The target is a DUF2188 domain-containing protein from Bacillaceae. Its binding site is a largely helical surface where aliphatic side chains lie among polar and acidic ones, and the binder is a nanobody (VHH). All structures and outcomes described here are computed predictions, and none has been tested by experiment.

Target sequence: MPWDMKQYPSAFKQLEAPIKKKAIEIGNAMLDDGYKEHDAIPIAISQAKSWYEDTPKKDIEQFYKHGQMKPSKNREKQSSPTLNERNQLVKERTDGWAVQAEGAQKPSHVYKTKKEAVQRAKEIAKNKGTDVKVQ

Starting nanobody: EVQLLESGGGLVQPGGSLRLSCAASGFTFSSYMTSWVRQAPGKGPEWVSGIDGKSGDAYYAASVKGRFTISRDNSKNTLYLQMNSLRAEDTAVYYCARFLFFGTRFRFDPRGQGTLVTVSS

This is the structural model for those sequences.
């Protein structure tokens, strides 16, 4: 069952209400992505406090009044996310232009043209919040 | 341009110690939680430890608490992991990563290839 303002980990009990709501939001997102509760709790607390310090009071109030908390989906049999948050490389090869995660041994895609490869690499990097390096 | 470059891995016997380093550049180091995440062969990634960018508060997974110490030096933009009392199950590639949270999504953002720690007799 997902956390909410009525049912949350005891570690959140002493958090001020806007911080607690944000910690629940962060924690639920991590649980949805397959993290264990005991790992998610300290990260959620830390990040909720950092958010509170860095966020204008007006935006904090808006989040507290109107912000939605997404429920945890199903934690049963979920695994941890893979480490695929690497930059995307575009490499020239004899068989075309390869798109490949930085550090990977094999490309994910090979295209006839540099333009196609760069376009695909930008799409992947945008989805992951990473960069493209053309080699 | 964001870089997180891991070093310090190696082969060590059980009970031994290693100190990992992560050189950071291309972002304001003190503005992010930075973490160590490890991946053992054939397993998914496991969060190990994190340190808050402003407060410096340190957090640990239960499997490493009491044995590992995370620290940072903001003047050198460097994250450290002191690993003591190493065990075979600590064998993994260790990555340093920023924690990124936006909207209702989050991501650990590793940029390096990691540093291999092997604990073996």
């Amino acid at each position: 069952m997902p956390w909410d303002m009525k049912q949350y980990p005891s570690a959140f009990k002493q958090l001020e209400a806007p911080i607690k709501k944000k910690a629940i939001e962060i924690g639920n997102a991590m649980l949805d992505d397959g993290y264990k509760e005991h790992d998610a709790i300290p990260i959620a607390i830390s990040q909720a406090k950092s958010w509170y310090e860095d966020t204008p009071k007006k935006d904090i109030e808006q989040f507290y009044k109107h912000g939605q908390m997404k429920p945890s989906k199903n934690r049963e049999k979920q695994s941890s996310p893979t480490l695929n948050e690497r930059n995307q490389l575009v490499k020239e090869r004899t068989d075309g232009w390869a798109v490949q995660a930085e550090g990977a041994q094999k490309p994910s895609h090979v295209y006839k043209t540099k333009k196609e490869a760069v376009q695909r690499a930008k799409e992947i990097a945008k989805n992951k919040g990473t960069d493209v390096k053309v080699q | 341009e964001v870089q997180l470059l891991e070093s310090g891995g190696g082969l060590v016997q059980p009970g031994g110690s290693l100190r990992l380093s992560c050189a950071a550049s291309g972002f304001t180091f003190s503005s992010y939680m930075t973490s160590w995440v490890r991946q053992a062969p054939g397993k998914g990634p496991e969060w190990v430890s994190g340190i808050d960018g402003k407060s410096g508060d340190a957090y640990y997974a239960a499997s490493v608490k009491g044995r590992f110490t995370i620290s940072r030096d903001n003047s050198k933009n460097t994250l450290y992991l002191q690993m003591n009392s190493l065990r075979a199950e600590d064998t993994a590639v260790y990555y340093c990563a920023r924690f990124l949270f936006f909207g209702t999504r989050f991501r650990f953002d590793p940029r390096g290839q990691g540093t291999l720690v092997t604990v073996s007799s």

Numbering is sequential along each chain and follows no antibody scheme. In the starting model, the binder's M33, W47, F99 and F108 surround target I43, while binder Y59 rests against target P42 and S46. Each design is compared with the parent sequence, meaning the best one so far.

## Design 1: D52K/F99L

With D52K/F99L applied, binding is predicted to be reduced. In the parent sequence, CDR2 residue D52 grazes target S46, Q47 and S50, and CDR3 residue F99 lies against target M30, I43 and Q47. The variant cannot be placed reliably, so contacts explain nothing here, and the charge reversal cannot be separated from the loss of the ring.

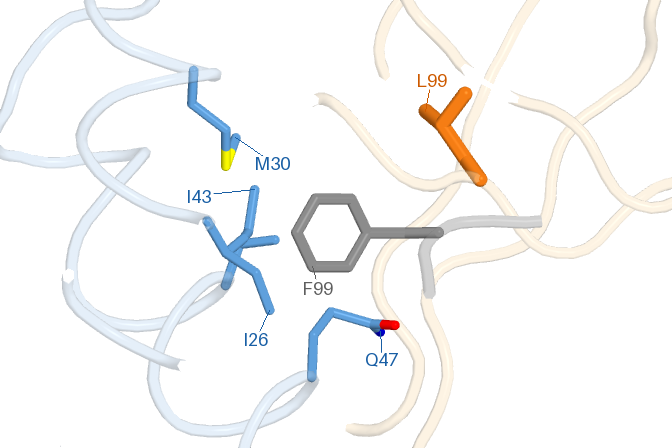
F99L beside target I26, M30, I43 and Q47, with the old side chain gray, the new one orange and target residues blue. These views use one predicted model apiece and draw its polar contacts as dashes; the text counts only contacts that most of the models share.

## Design 2: F99Y/F101M

The F99Y/F101M variant is judged detrimental to predicted binding. In CDR3, it adds a hydroxyl to the ring facing target M30, I43 and Q47, and removes the ring resting on target E25 and I26. No dependable pose emerges to show which change matters, and the starting nanobody remains the parent sequence.

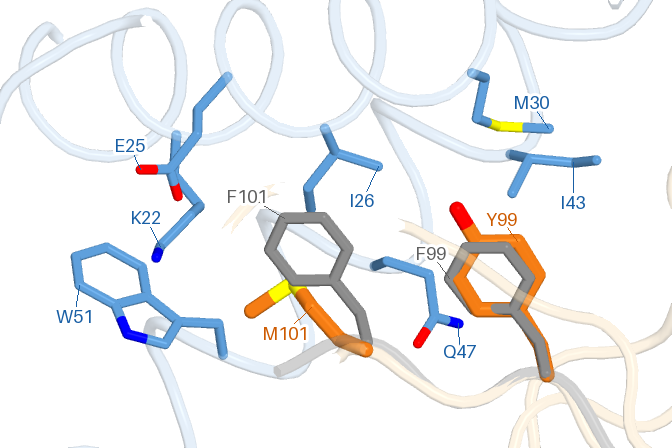
F99Y/F101M laid onto the earlier pose, near target E25, I26, M30, I43 and Q47.

## Design 3: F101L/P110N

Relative to the parent sequence, F101L/P110N is expected to bind better. In CDR3, L101 keeps the contact with target I26 and gives up E25, while N110 touches target N84 as well as the proline's partner, L83. Binder T104 now meets target E25. Leucine plausibly suits an aliphatic neighbor and asparagine a polar one, though neither is tested alone. Both replacements are carried forward.

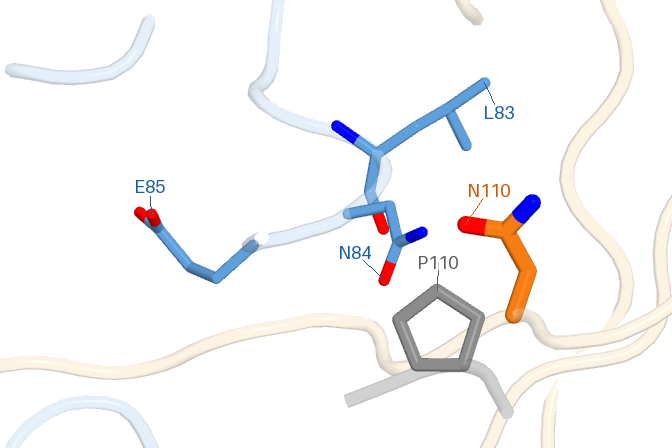
P110N beside target L83, N84 and E85.

## Design 4: Y59M

The Y59M variant is predicted to be a far stronger binder than the parent sequence, and is retained. This CDR2 position touches target P42 and S46 both before and after. The pose shifts, however, pairing binder E46 with target K36 in a salt bridge and bringing binder F108 onto target M30. A flexible, nonpolar chain may settle against this helix more easily than a rigid phenol.

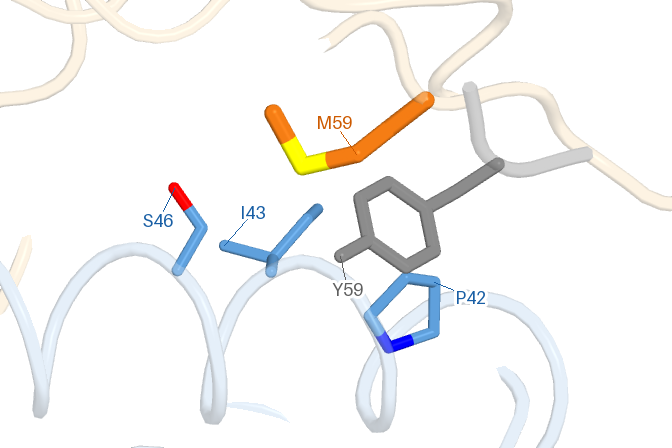
Y59M beside target P42, I43 and S46.

## Design 5: G103Y

With G103Y applied, predicted binding is essentially maintained. The CDR3 glycine only brushes target K22 and E25, and tyrosine does no more despite a shift in pose. The added ring apparently finds no surface to cover, and it is not kept.

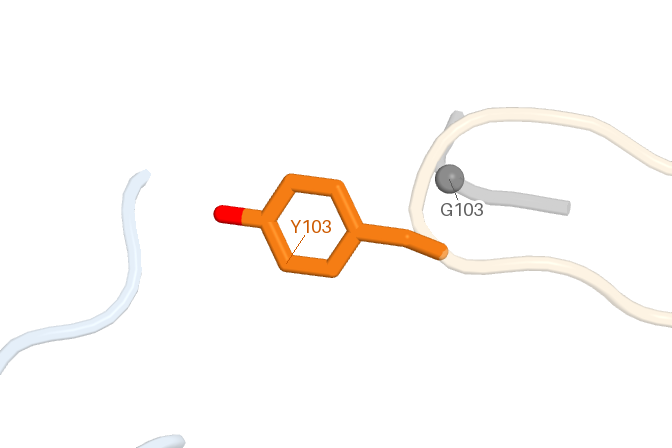
G103Y, with no target residue close enough to draw.

## Design 6: R98S

The computed verdict on R98S is strongly detrimental. Neither arginine nor serine at this CDR3 position holds a steady contact with the target, yet the nanobody adopts a different pose. Direct contacts do not explain the loss. Arginine may instead support the loop's shape from its base.

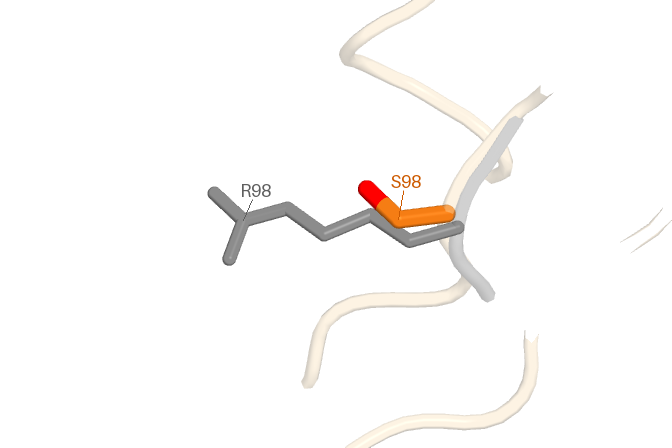
R98S, with the old binder laid onto the new pose and no target residue near enough to draw.

## Design 7: F108W

Relative to the parent sequence, F108W is expected to bind about equally well. In CDR3, phenylalanine lies against target M30 and Y35, whereas tryptophan hydrogen-bonds to Y35 and makes a backbone-to-backbone hydrogen bond with target N84. The shifted pose brings the framework onto target L83 but breaks the salt bridge to target K36. Gains and losses seem to cancel, and F108 stays.

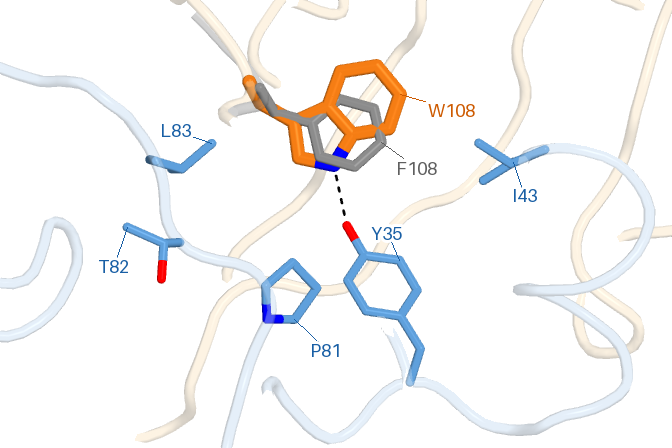
F108W near target Y35, I43 and L83, with the old binder laid onto the new pose.

## Design 8: M33H/M59F

The M33H/M59F variant is modelled as a far weaker binder than the parent sequence. In CDR1, histidine only skims target I43 and Q47, where methionine fits closely. In CDR2, phenylalanine keeps target P42 but loses S46. The salt bridge to target K36 also goes. Both changes exchange a pliable chain for a ring, and either could spoil the fit.

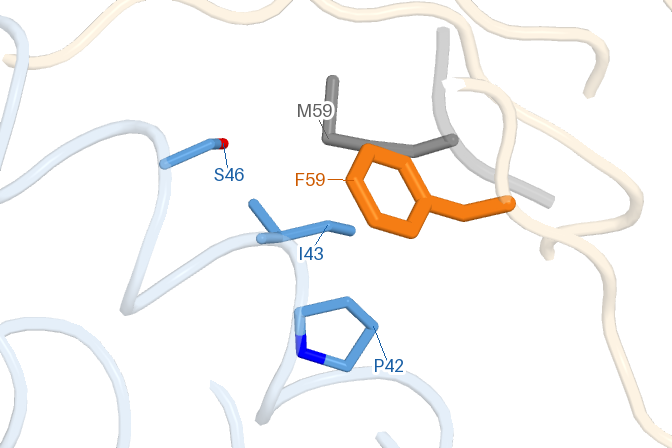
M59F beside target P42, I43 and S46.

## Design 9: D52H

With D52H applied, binding is expected to be reduced. In the parent sequence, this CDR2 aspartate hydrogen-bonds to target S46. Histidine bonds instead to S50, a helical turn away, and in the shifted pose binder F108 leaves target M30. The new hydrogen bond may come at the cost of packing elsewhere.

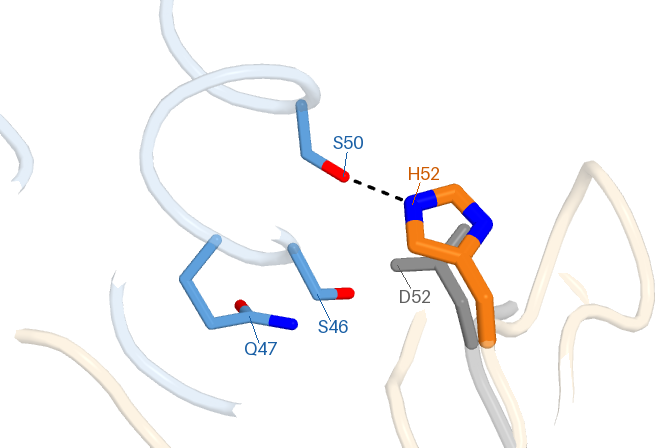
D52H near target S46, Q47 and S50, with the old binder laid onto the new pose.

## Design 10: F108Y/D109G

The F108Y/D109G variant is judged highly detrimental to predicted binding. In CDR3, Y108 holds target Y35 but not M30, and position 109 has no steady target partner in either form. Binder M59 also slips off target P42. The hydroxyl may suit a nonpolar patch poorly, or glycine may loosen the loop; the pair cannot distinguish these causes.

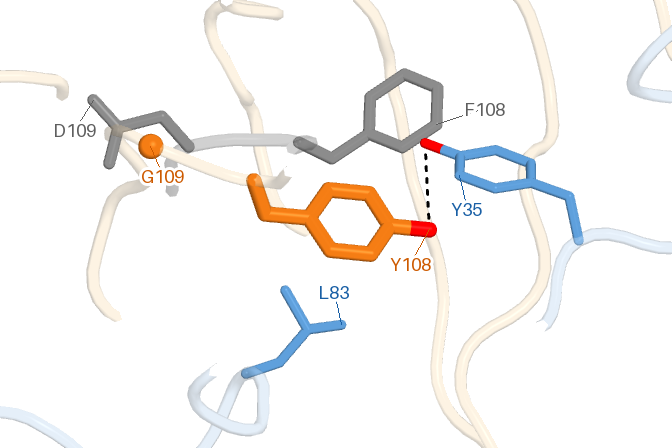
F108Y/D109G near target Y35 and L83, with the old binder laid onto the new pose.

## Design 11: D52R/F99Y

Relative to the parent sequence, D52R/F99Y is predicted to bind far worse. Binder D52 hydrogen-bonds to target S46 and binder F99 covers target I43 and Q47, but the variant yields no trustworthy pose for comparison. Lysine, histidine and arginine at position 52 all appear in poorer designs, suggesting a preference for a short acidic group, although only histidine is tested alone.

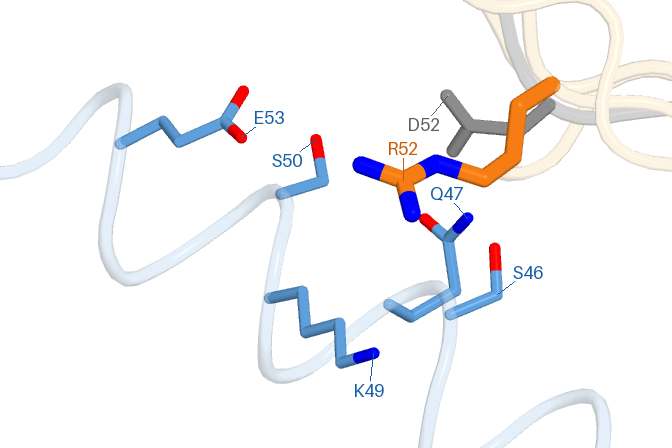
D52R laid onto the earlier pose, near target S46, Q47, K49, S50 and E53.

## Design 12: F99Q/T104N

The F99Q/T104N variant is computed to be a much weaker binder than the parent sequence. In CDR3, glutamine loses the ring's contact with target I43 and scarcely reaches Q47, while N104 rests on target E25 just as threonine does. Lost nonpolar packing is a possible cause, but two replacements and a different pose leave the attribution open.

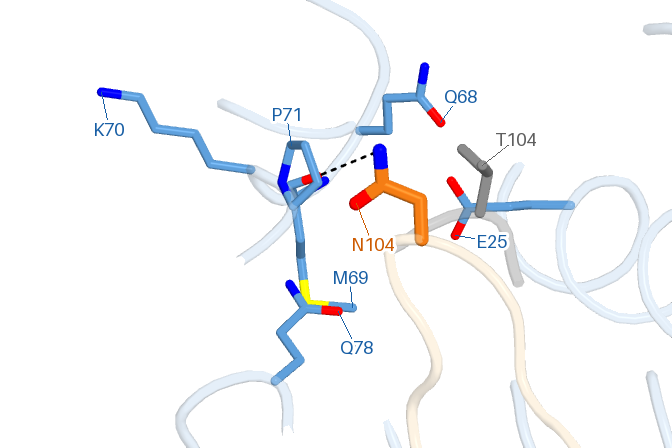
T104N near target E25, M69 and K70, with the old binder laid onto the new pose.

## Design 13: M59I/F102L

With M59I/F102L applied, predicted binding is enhanced. CDR2 position 59 moves from target P42 and S46 to P42 and I43, a nonpolar pair that should suit branched isoleucine. In CDR3, L102 gives up the phenylalanine's contact with target G129. As the pose shifts, binder D52 gains a hydrogen bond to target Q47, and the salt bridge to target K36 disappears, so that bridge seems dispensable. Neither replacement can be credited alone, and both enter the parent sequence.

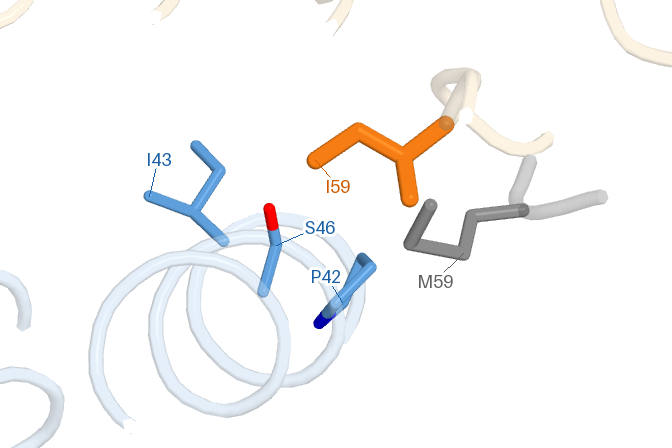
M59I beside target P42, I43 and S46.

## Design 14: F99N

The computed verdict on F99N is detrimental. Asparagine trades the CDR3 ring's packing against target I43 and Q47 for a hydrogen bond to Q47. Binder F106 moves onto those two residues and leaves target A29 and D33. The new bond may not repay the cost of drawing a polar amide out of water.

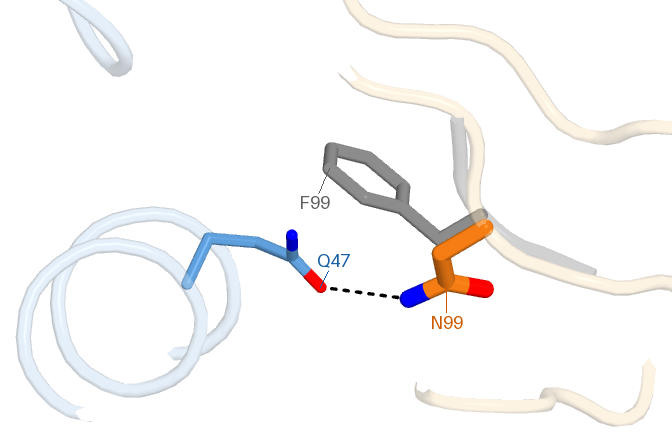
F99N near target Q47, with the old binder laid onto the new pose.

## Design 15: F99T/G103N

Relative to the parent sequence, F99T/G103N is expected to bind much worse. Neither new CDR3 residue keeps a steady contact: position 99 loses target I43 and Q47, and position 103 its light touch on target K22 and E25. Binder F106 again leaves target A29 and D33 for I43, and binder D52 loses its bond to target Q47. The share due to each replacement is unresolved.

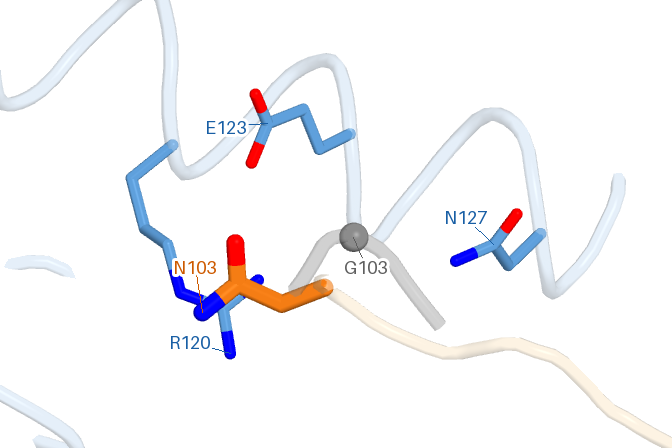
G103N near target R120, E123 and N127, with the old binder laid onto the new pose.

## Design 16: F99G

The F99G variant is about the same as the parent sequence in predicted binding, and is not adopted. Glycine abandons target I43 and Q47, but binder F106 takes over both, and the backbone of binder G103 hydrogen-bonds to target K22. A ring at position 99 therefore appears not to be essential. Since F106 moves similarly with F99N, that movement alone cannot explain the tolerance; glycine may let CDR3 rearrange without a polar side chain to accommodate.

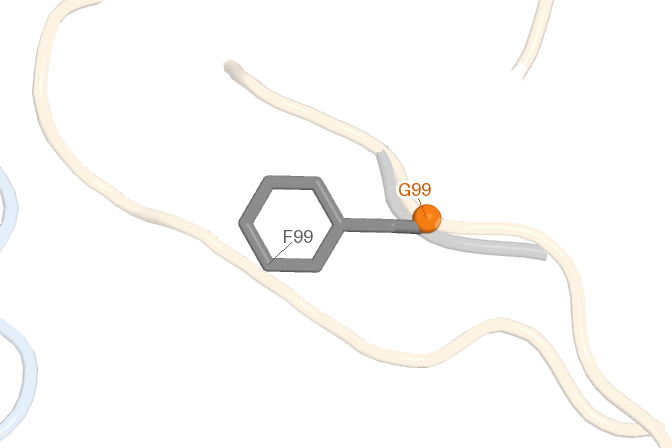
F99G, with the old binder laid onto the new pose and no target residue near enough to draw.

## Design 17: I59K/R105E

With I59K/R105E applied, modelled binding is reduced. In CDR3, glutamate removes a like-charge approach to target R75 but finds no steady partner. In CDR2, lysine still lies against target P42 and I43, while binder D52 loses its bond to target Q47. A charge on this nonpolar patch may outweigh any relief of repulsion, though the two effects are not isolated.

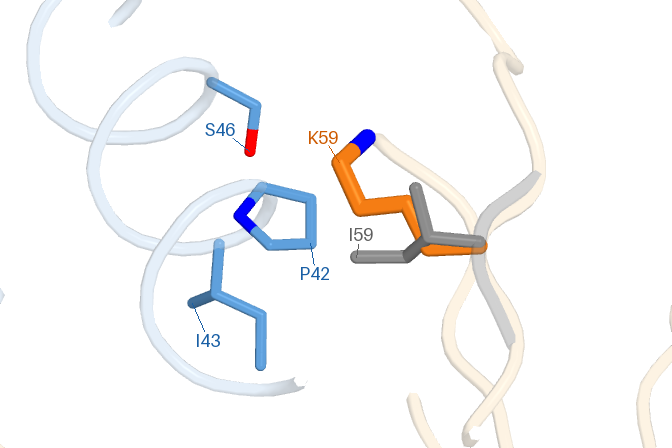
I59K near target P42, I43 and S46, with the old binder laid onto the new pose.

## Design 18: L100S

The L100S variant is judged detrimental to predicted binding. Neither residue at this CDR3 position steadily touches the target, but the neighbors move. Binder F99 gains target I26 and M30, while binder T104 leaves target E25 and binder F106 leaves target M30 and D33. Leucine may act indirectly, by organizing the loop.

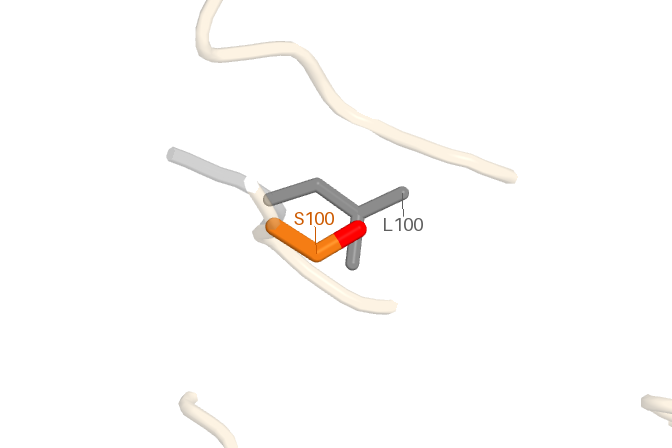
L100S, with the old binder laid onto the new pose and no target residue near enough to draw.

## What the target asks of a binder

The best sequence is design 13, which carries Y59I/F101L/F102L/P110N relative to the start. It is predicted to bind far better than the starting nanobody, and its interface is modelled with moderate confidence.

Final nanobody: EVQLLESGGGLVQPGGSLRLSCAASGFTFSSYMTSWVRQAPGKGPEWVSGIDGKSGDAIYAASVKGRFTISRDNSKNTLYLQMNSLRAEDTAVYYCARFLLLGTRFRFDNRGQGTLVTVSS

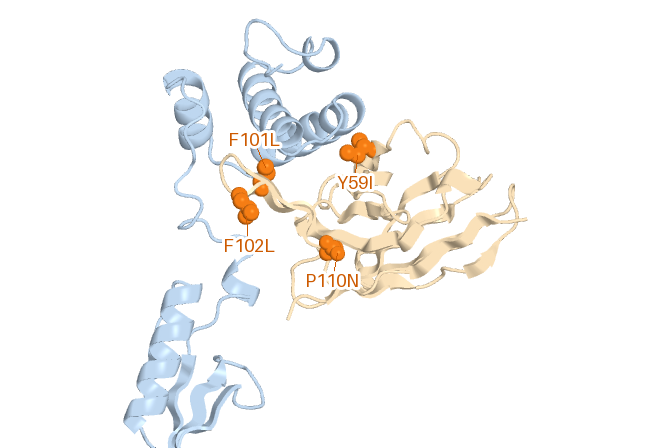
The whole final complex, with the target pale blue, the binder pale orange and side chains that differ from the start as orange spheres.

The predictions favor nonpolar cover for target P42 and I43, supplied by binder W47 and a nonaromatic, hydrophobic residue at position 59. Methionine there gives the clearest gain from a single replacement, and isoleucine appears in the best design. Nearby, binder M33 and F99 lie against target Q47, and the short acidic D52 of CDR2 hydrogen-bonds to it. Binder K54 forms a salt bridge with target D54.

In CDR3, the favored design places L101 on target I26, T104 on target E25, F108 on target Y35, and F106 across target A29, M30, D33 and Y35. Binder W47, K54 and F106 are never varied, so their roles rest on modelled contacts alone.

The predictions disfavor histidine at binder position 52, asparagine at 99, and serine in place of R98 or L100, which seem to matter without steadily touching the target. Paired replacements argue less firmly against positive charge at 52 or 59 and other polar side chains at 99. Extra bulk at 103 or 108 brings no expected gain, and a new hydrogen bond appears to be worth little when it displaces nonpolar packing.